Redesigning a nanobody against a HicA-family toxin, one design at a time

The target is a HicA-family toxin, the toxin half of a type II toxin-antitoxin system; the chain shown may be one domain of it. The binder is a nanobody, a single antibody domain that reaches its target mostly through three loops, CDR1, CDR2 and CDR3. Both chains are numbered sequentially from their first residue, so the nanobody numbers follow no antibody scheme.

Target sequence: MRLPPELRSITVRELCAALERDGFVLDRQRGSHRVYYNPQDKRRVVIPYHRPGATLPYGTLKGIISDLGWTEEDFKRLKLL

Starting nanobody: QVQLVESGGGLVQAGGSLRLSCAASGYTSGIRFMGWYRQAPGKERELVAGIYSADGDTYYADSVKGRFTISRDNAKNTVYLQMNSLKPEDTAVYYCAAVVFVEGAYRYWGQGTQVTVSS

Co-folded model of the target and the binder:
């Protein structure tokens, strides 16, 4: 899925807030990475968190979104769009 | 909380050029992305060009690459869309938009400016 270009403007902190809105909890943090886990559906995602106020490179963001299975309706529901 | 005012639209012959301007006011420090969308009759609104506040990188739709250029004047909180080599297919209402993040994404729209390209 091609990402809406507007999503590149979100920060890592905002991505993590959206994960929490989608039912994820912070499972653990190791170094500059956070592991988020959704107990409802058992999804797990690793987020680079060394600069939480910065944006992620496009390829990194796209990979994360793809792993999460988020669609455009999810972006709206999660207040990313 | 963000107001956007477009200008520069009009009627132009195919092959011609126009420059659109979008002046932002209000809570401009929170703007993360500004872009130009267009909507032709009977079609969905599409993003044609955008600029990211964090690094100044740009986005262009494939249909306008090489012909349109987005730029920003940070001192005036204004973005511009230089449209060259215009085609009748570029005829649309062009809308400026700004994306702000405050407890989620918020998109603000201008009222739109008509661009008509005659053959």
């Amino acid at each position: 899925m091609r990402l809406p270009p507007e999503l590149r403007s979100i920060t890592v902190r905002e991505l993590c807030a959206a994960l929490e809105r989608d039912g994820f909890v912070l499972d653990r943090q190791r170094g500059s990475h956070r592991v988020y886990y959704n107990p409802q559906d058992k999804r797990r995602v690793v987020i680079p968190y060394h600069r939480p106020g910065a944006t992620l490179p496009y390829g990194t963001l796209k990979g994360i979104i793809s792993d999460l299975g988020w669609t455009e309706e999810d972006f709206k529901r999660l207040k990313l769009l | 909380q963000v107001q956007l005012v477009e200008s520069g639209g009009g009627l132009v012959q195919a092959g011609g050029s126009l420059r659109l301007s979008c002046a932002a006011s209000g809570y401009t420090s929170g703007i993360r992305f500004m872009g130009w969308y267009r909507q032709a009759p009977g079609k969905e609104r599409e993003l044609v060009a955008g600029i990211y506040s964090a690094d100044g990188d740009t986005y262009y739709a494939d249909s306008v690459k090489g012909r349109f250029t987005i730029s920003r004047d940070n001192a005036k909180n204004t973005v511009y869309l230089q449209m060259n080599s215009l085609k009748p297919e570029d005829t649309a209402v062009y809308y400026c938009a700004a994306v702000v993040f405050v407890e989620g994404a918020y998109r603000y729209w201008g009222q739109g400016t008509q661009v008509t390209v005659s053959s």

The site combines a helical stretch of the target (P5, E6, L7, R8, S9, and E14 further on) with nearby loop residues I10 and T11 and the tail, K79, L80 and L81. It therefore offers acids at E6 and E14, bases at R8 and K79, and greasy patches at P5, I10 and the last two leucines.

The starting nanobody addresses most of this. In CDR1, R32 pairs with target E14 and F33 lies against E6. In CDR2, Y52 and Y59 cover P5 while D57 pairs with R8. In CDR3, V99 and R107 meet E6, F101 covers I10 and E14, and A105 sits by the tail. Framework residues Y37 and L47 add contacts to E6 and P5.

Structures and binding outcomes here all come from computation; nothing was measured at the bench. Each design is compared with the parent sequence, meaning the best design so far.

1. The first design carries Y59F and A105N. Y59 rests on target P5; A105 touches L80 and L81, and its backbone hydrogen-bonds to the backbone of K79. Tagged with both mutations, the binder is now predicted to bind the target less readily, so the parent sequence stays. The model cannot place either new side chain reliably. A likely cost is the polar asparagine facing two leucines, though Y59F came with it.

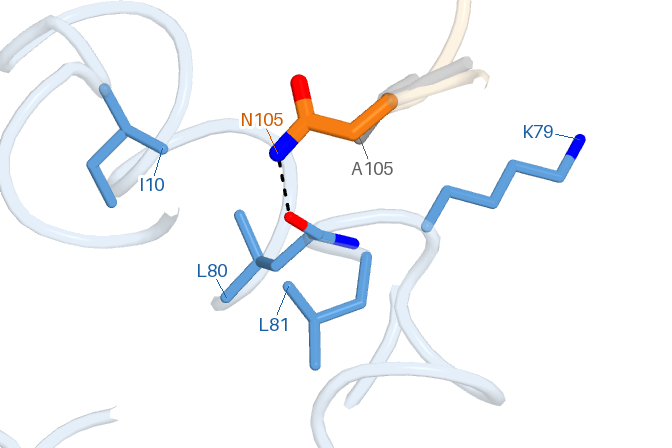
A105N beside target residues I10, K79, L80 and L81, with the old side chain in gray, the new one in orange and the target's residues in blue. Here and below, any dashes link polar atoms that lie close in one sampled model; the text follows the consensus of the predictions, so the two can differ.

2. Next come F33Y and E103V. F33 lies flat against target E6, while E103, in CDR3, only grazes R21 and K79. It seems that this variant binds the target less strongly than the parent sequence, by prediction, and neither mutation is kept. The new contacts are not resolved with confidence, so nothing shows which change matters more.

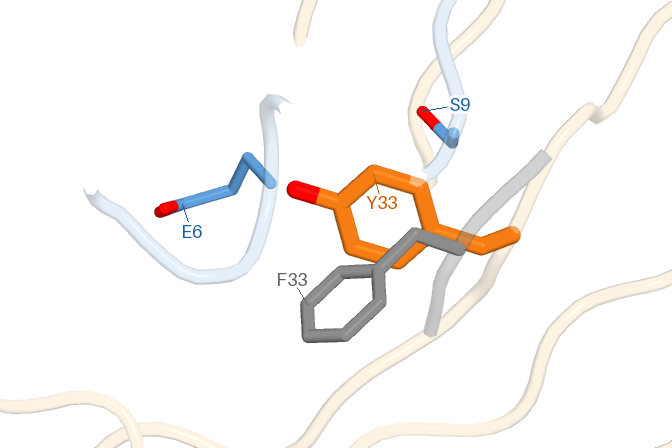
F33Y beside target residues E6 and S9.

3. This design combines R32H, G104D and R107H. R32 pairs with target E14 and hydrogen-bonds to the backbone of S9; R107 pairs with E6; G104 just reaches K79. For these mutations, the predicted binding call is weakened relative to the parent sequence, which carries on unchanged. No dependable interface emerges for the trio. Histidine is mostly uncharged at neutral pH, so both acids probably lose a firm partner.

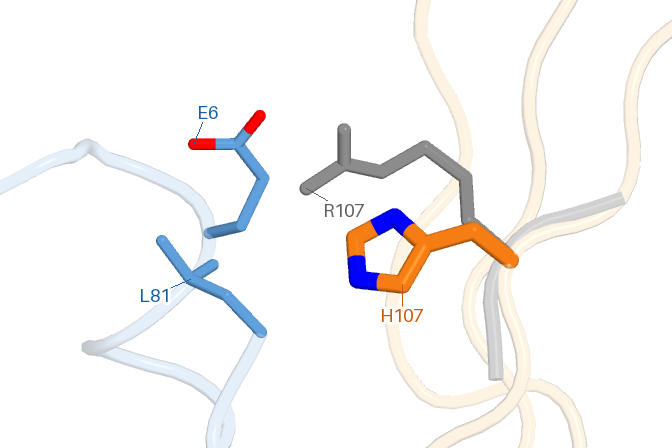
R107H, laid onto the earlier design's pose, beside target residues E6 and L81.

4. R32K, D55S and E103I go in together. R32 again serves E14 and the S9 backbone, D55 in CDR2 sits at the edge of target R8, and E103 skims R21 and K79. When the three are introduced, the complex with the target is predicted to be weaker, and all are dropped. The model is unsure where the new side chains go. Lysine keeps the charge at 32, but serine gives up the negative charge near R8, which may contribute.

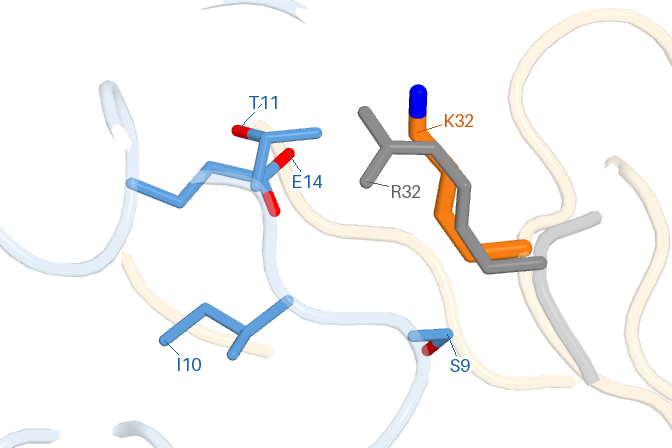
R32K beside target residues S9, I10, T11 and E14.

5. Here F33W, Y59F and V99K are combined. F33 and V99 both rest against target E6, and Y59 covers P5. Tagged with these three, the binder is expected to bind the target less readily, and the parent sequence remains in place. Their contacts cannot be read with any certainty. V99K puts a charged chain where a small greasy one sat, a plausible cost, but the other two mutations may share it.

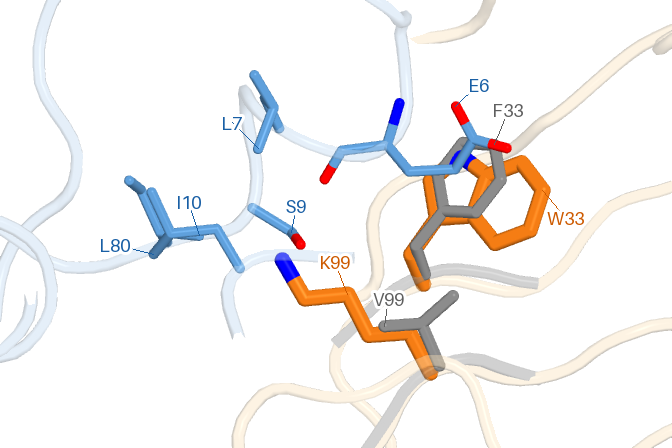
V99K and F33W, laid onto the earlier design's pose, beside target residues E6, L7, S9, I10 and L80.

6. The next pair is F101Y and R107K. F101 covers target I10 and E14, and R107 holds a salt bridge with E6. It seems that this variant binds the target more strongly than the parent sequence, as predicted, so both mutations are carried forward. Y101 keeps its old contacts, adds L80 and hydrogen-bonds to that residue's backbone. K107 keeps the salt bridge with E6. The tyrosine's added hydroxyl, which phenylalanine lacks, is a reasonable explanation, though the pair was never split.

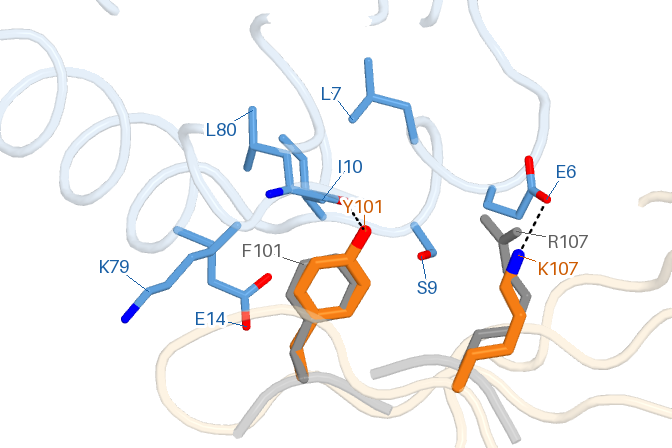
F101Y and R107K beside target residues E6, L7, S9, I10, E14, K79 and L80.

7. R32Y and D57E each touch a charged pair: R32 with target E14, and D57 with R8. For these mutations, the predicted binding call is far weaker relative to the parent sequence, and neither stays. The model offers no trustworthy picture of the altered contacts. Glutamate preserves the charge at 57, whereas tyrosine cannot replace arginine's charge opposite E14, so R32Y is the likelier burden.

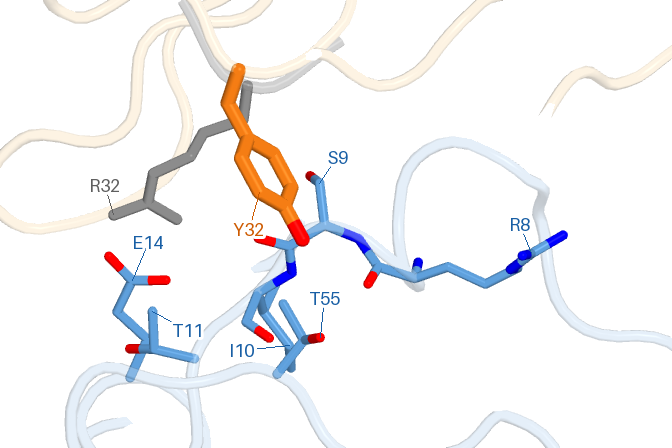
R32Y, laid onto the earlier design's pose, beside target residues R8, S9, I10, T11, E14 and T55.

8. Three neighbors in CDR3 change: E103S, A105L and Y106K. E103 lightly meets target R21 and K79, A105 touches L80 and L81 and bonds through its backbone to K79, and Y106 has no steady target contact. When all three are introduced, the complex with the target is predicted to be far tighter, and they join the parent sequence. L105 now reaches E6, L7, I10 and L81, and its backbone hydrogen-bonds to that of L80. Elsewhere, D55 gains a salt bridge with R8, K107 also lies against E6, and Y101 shifts its hydrogen bond from the L80 backbone to that of K79. Leucine's larger greasy surface probably helps, though the three mutations arrived together.

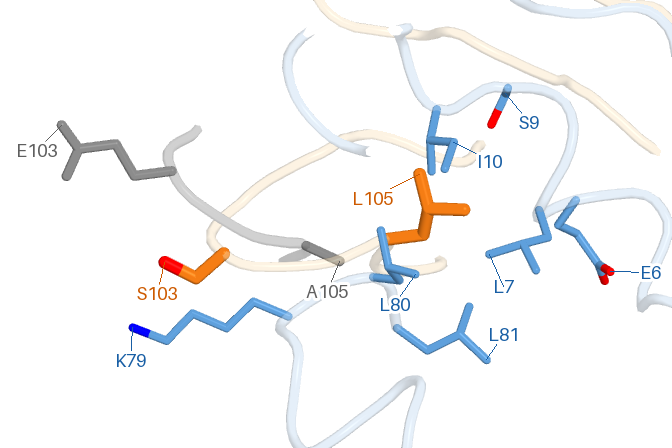
A105L and E103S beside target residues E6, L7, S9, I10, K79, L80 and L81.

9. Y101F and K107T revisit two CDR3 positions. Y101 rests on target E14 and hydrogen-bonds to the backbone of K79; K107 both touches and pairs with E6. Tagged with this pair, the binder is predicted to bind the target far less readily, so Y101 and K107 are retained. The new side chains have no settled position. Phenylalanine cannot make the tyrosine's hydrogen bond and threonine has no charge for E6, so either loss could contribute.

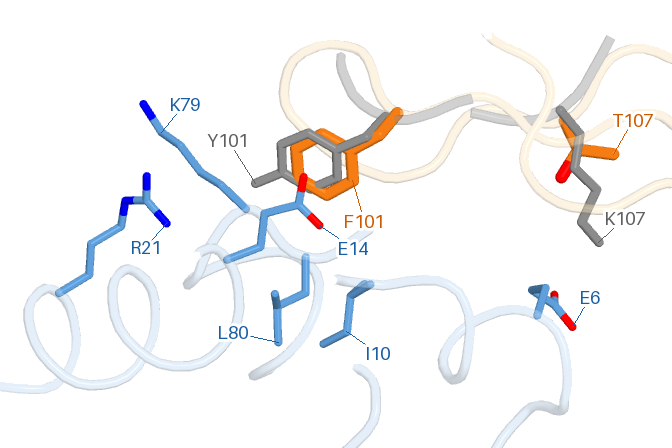
Y101F and K107T beside target residues E6, I10, E14, R21, K79 and L80.

10. D55E, D57E and S103K come next. D55 and D57 both pair with target R8, and S103 lightly meets K79 and L81. It seems that this variant binds the target much less strongly than the parent sequence, again by prediction, and all three are discarded. The modelled contacts are too uncertain to interpret. Both glutamates keep their charge, while S103K brings a positive chain towards the positive K79, a possible source of trouble.

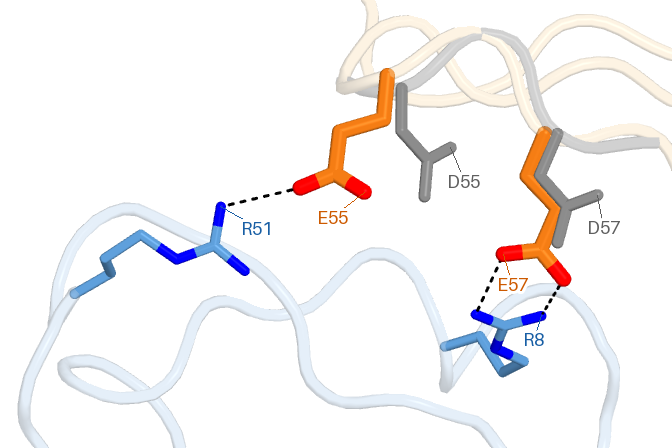
D55E and D57E beside target residues R8 and R51.

11. Y59F returns, now with L105G. Y59 covers target P5, while L105 touches E6, L7, I10 and L81 and shares a backbone hydrogen bond with L80. For these mutations, the predicted binding call is far weaker relative to the parent sequence, which keeps its tyrosine and leucine. The contacts that remain are not clear. Glycine has no side chain to fill the space leucine occupied, probably a large part of the loss.

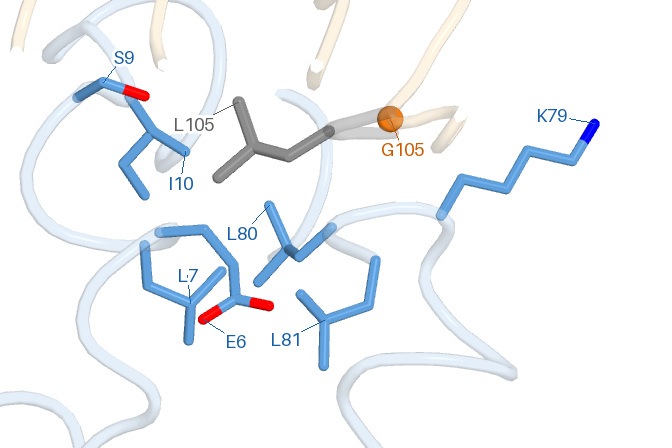
L105G beside target residues E6, L7, S9, I10, K79, L80 and L81.

12. G30S, L105A and K107R are tried together. G30 has no steady target contact, L105 spans the greasy patch between target L7, I10 and L81, and K107 pairs with E6. When they are introduced, the complex with the target is predicted to be far weaker, and none is kept. The model cannot settle the new interface. Arginine retains the charge opposite E6, so the shorter, less greasy alanine looks the likelier cause.

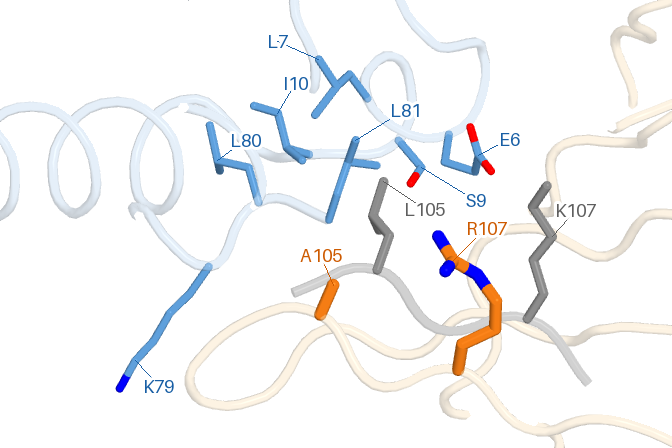
L105A and K107R beside target residues E6, L7, S9, I10, K79, L80 and L81.

13. T28I, D57E and V102R form the next design. D57 pairs with target R8; T28 and V102 make no steady contact with the target. Tagged with these three, the binder is now predicted to bind the target more readily, and all three are carried forward. E57 keeps the salt bridge with R8, positions 28 and 102 still touch nothing steadily, and L105 gains contact with S9. The retained charge explains why E57 is tolerated, perhaps, but not where the gain comes from.

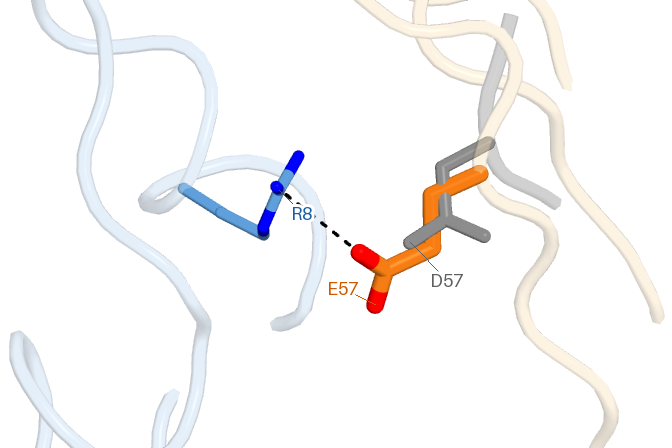
D57E beside target residue R8.

14. E57H and Y101K follow. E57 pairs with target R8; Y101 covers I10 and E14 and hydrogen-bonds to the K79 backbone. It seems that this variant binds the target much less strongly than the parent sequence, on the model's reading, so neither is adopted. H57 only rests against R8, and K101 keeps E14 and the K79 bond but loses I10. F33 also leaves E6, and L105 leaves L7 and S9, while Y52 gains S9. Losing the acid opposite R8 is a likely cost, alongside the lost aromatic ring at 101.

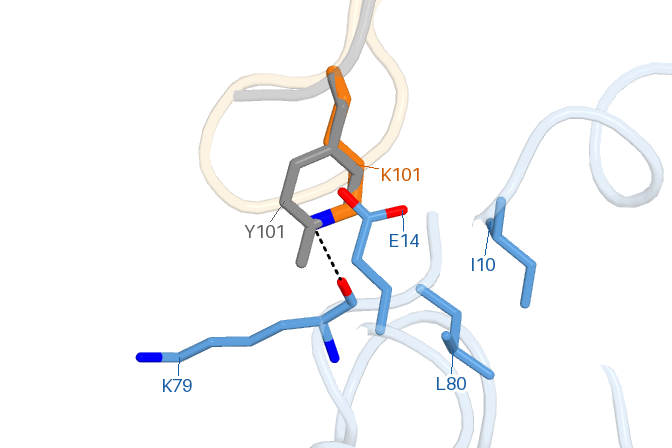
Y101K beside target residues I10, E14, K79 and L80.

15. M34I and V100I alter two residues that have no steady target contact. For these mutations, the predicted binding call is improved relative to the parent sequence, and both are kept. Neither isoleucine reaches the target, and the only listed change is that L105 no longer touches E6. The contacts do not explain the gain.

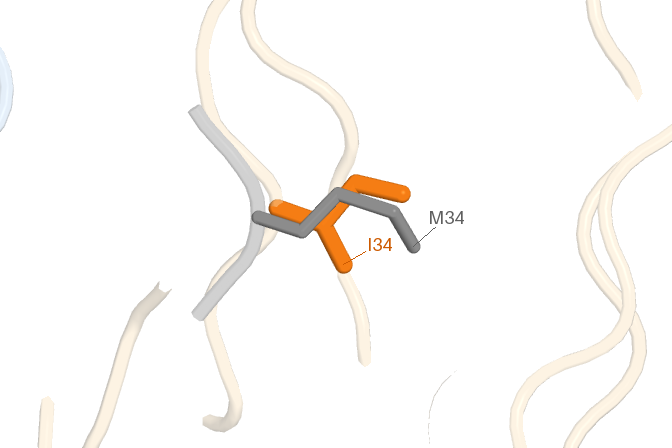
M34I, with no target residue close enough to be drawn.

16. F33K and G104M are next. F33 lies against target E6, and G104 now hydrogen-bonds, backbone to backbone, with K79. When both are introduced, the complex with the target is predicted to be far weaker, so the phenylalanine and glycine stay. No reliable arrangement emerges. Methionine adds bulk where glycine had no side chain, which may disturb that close approach, but F33K could matter as much.

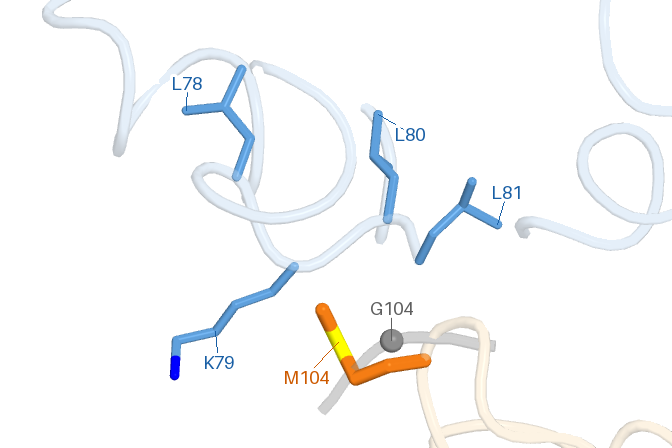
G104M, laid onto the earlier design's pose, beside target residues L78, K79, L80 and L81.

17. F33L and Y101R test the same CDR1 position and Y101 again. F33 rests on target E6, while Y101 covers I10 and E14 and bonds to the K79 backbone. Tagged with this pair, the binder is predicted to bind the target less readily, and the parent sequence is unchanged. L33 still meets E6. R101 gains a salt bridge with E14, contact with L80 and a hydrogen bond to its backbone, yet loses I10 and comes near the like-charged R21. R32 loses its contact with S9, V99 leaves E6 and G104 loses its bond to K79. That repulsion may offset part of what the arginine gains.

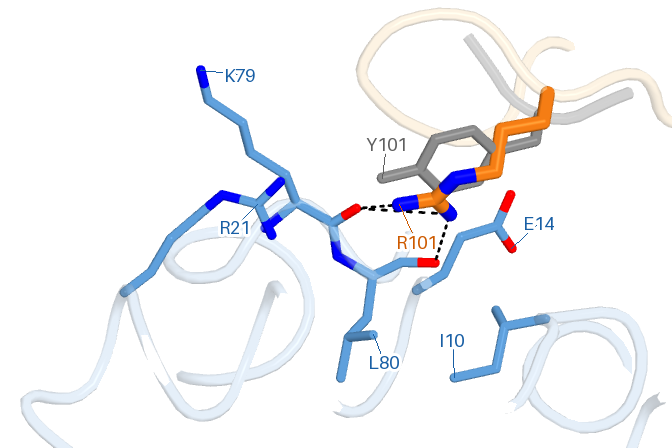
Y101R beside target residues I10, E14, R21, K79 and L80.

18. R32K and V99R make up this design. R32 pairs with target E14, touches S9 and hydrogen-bonds to its backbone; V99 rests on E6. It seems that this variant binds the target much less strongly than the parent sequence, according to the prediction, and both are set aside. The new contacts remain unresolved. Lysine preserves the charge at 32, so the bulky charged arginine replacing a small greasy valine is a possible cause.

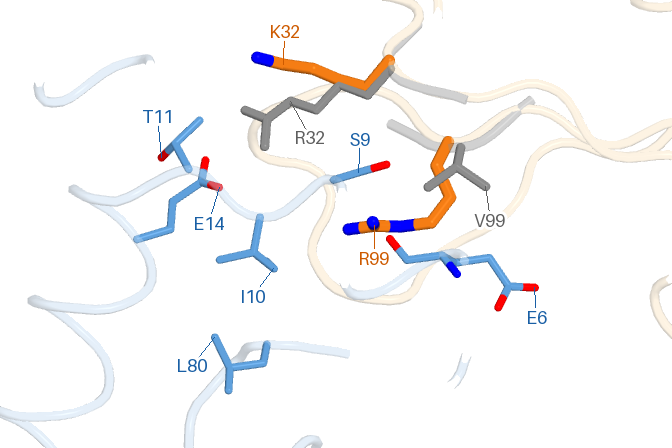
V99R and R32K, laid onto the earlier design's pose, beside target residues E6, S9, I10, T11, E14 and L80.

The best design overall is therefore the one reached with M34I and V100I, on top of F101Y, R107K, E103S, A105L, Y106K, T28I, D57E and V102R. It is predicted to bind far more strongly than the starting nanobody, with a confidently modelled interface.

Final nanobody: QVQLVESGGGLVQAGGSLRLSCAASGYISGIRFIGWYRQAPGKERELVAGIYSADGETYYADSVKGRFTISRDNAKNTVYLQMNSLKPEDTAVYYCAAVIYRSGLKKYWGQGTQVTVSS

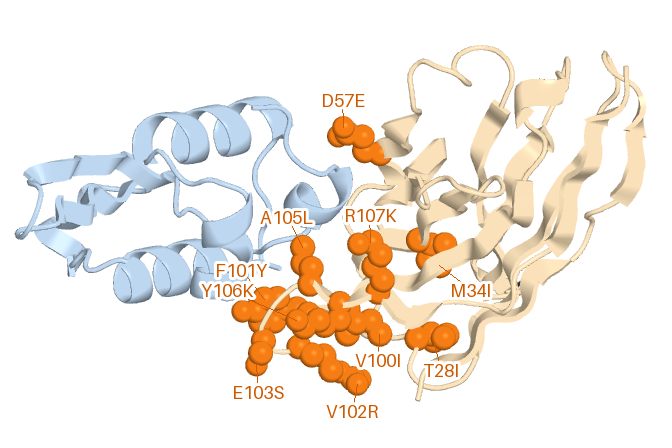
The whole final complex, with the target in pale blue, the binder in pale orange and the side chains that differ from the start as orange spheres.

What does this target want from a binder? The predictions favor a large greasy side chain at binder position 105, against target L7, I10 and L81: leucine came with a large gain, while asparagine, glycine and alanine all appeared in weaker designs. At 101 they favor tyrosine, which combines an aromatic ring with a hydrogen bond to the target's tail; phenylalanine, lysine and arginine did worse in company.

Charges should answer the target's own. Keep arginine at 32 for E14, since even lysine appeared only in weaker designs. Keep a positive residue at 107 for E6; lysine is the safer choice, though it was never compared with arginine alone. Keep acids at 55 and 57 for R8, with glutamate acceptable at 57 in the best design.

Leave F33 and V99 against E6, and glycine at 104. Avoid charged residues at 99 and a positive one at 103, near K79. Y59 is also best left alone, although Y59F was never tested by itself. Finally, residues that do not touch the target can accompany gains, for reasons the contacts do not reveal.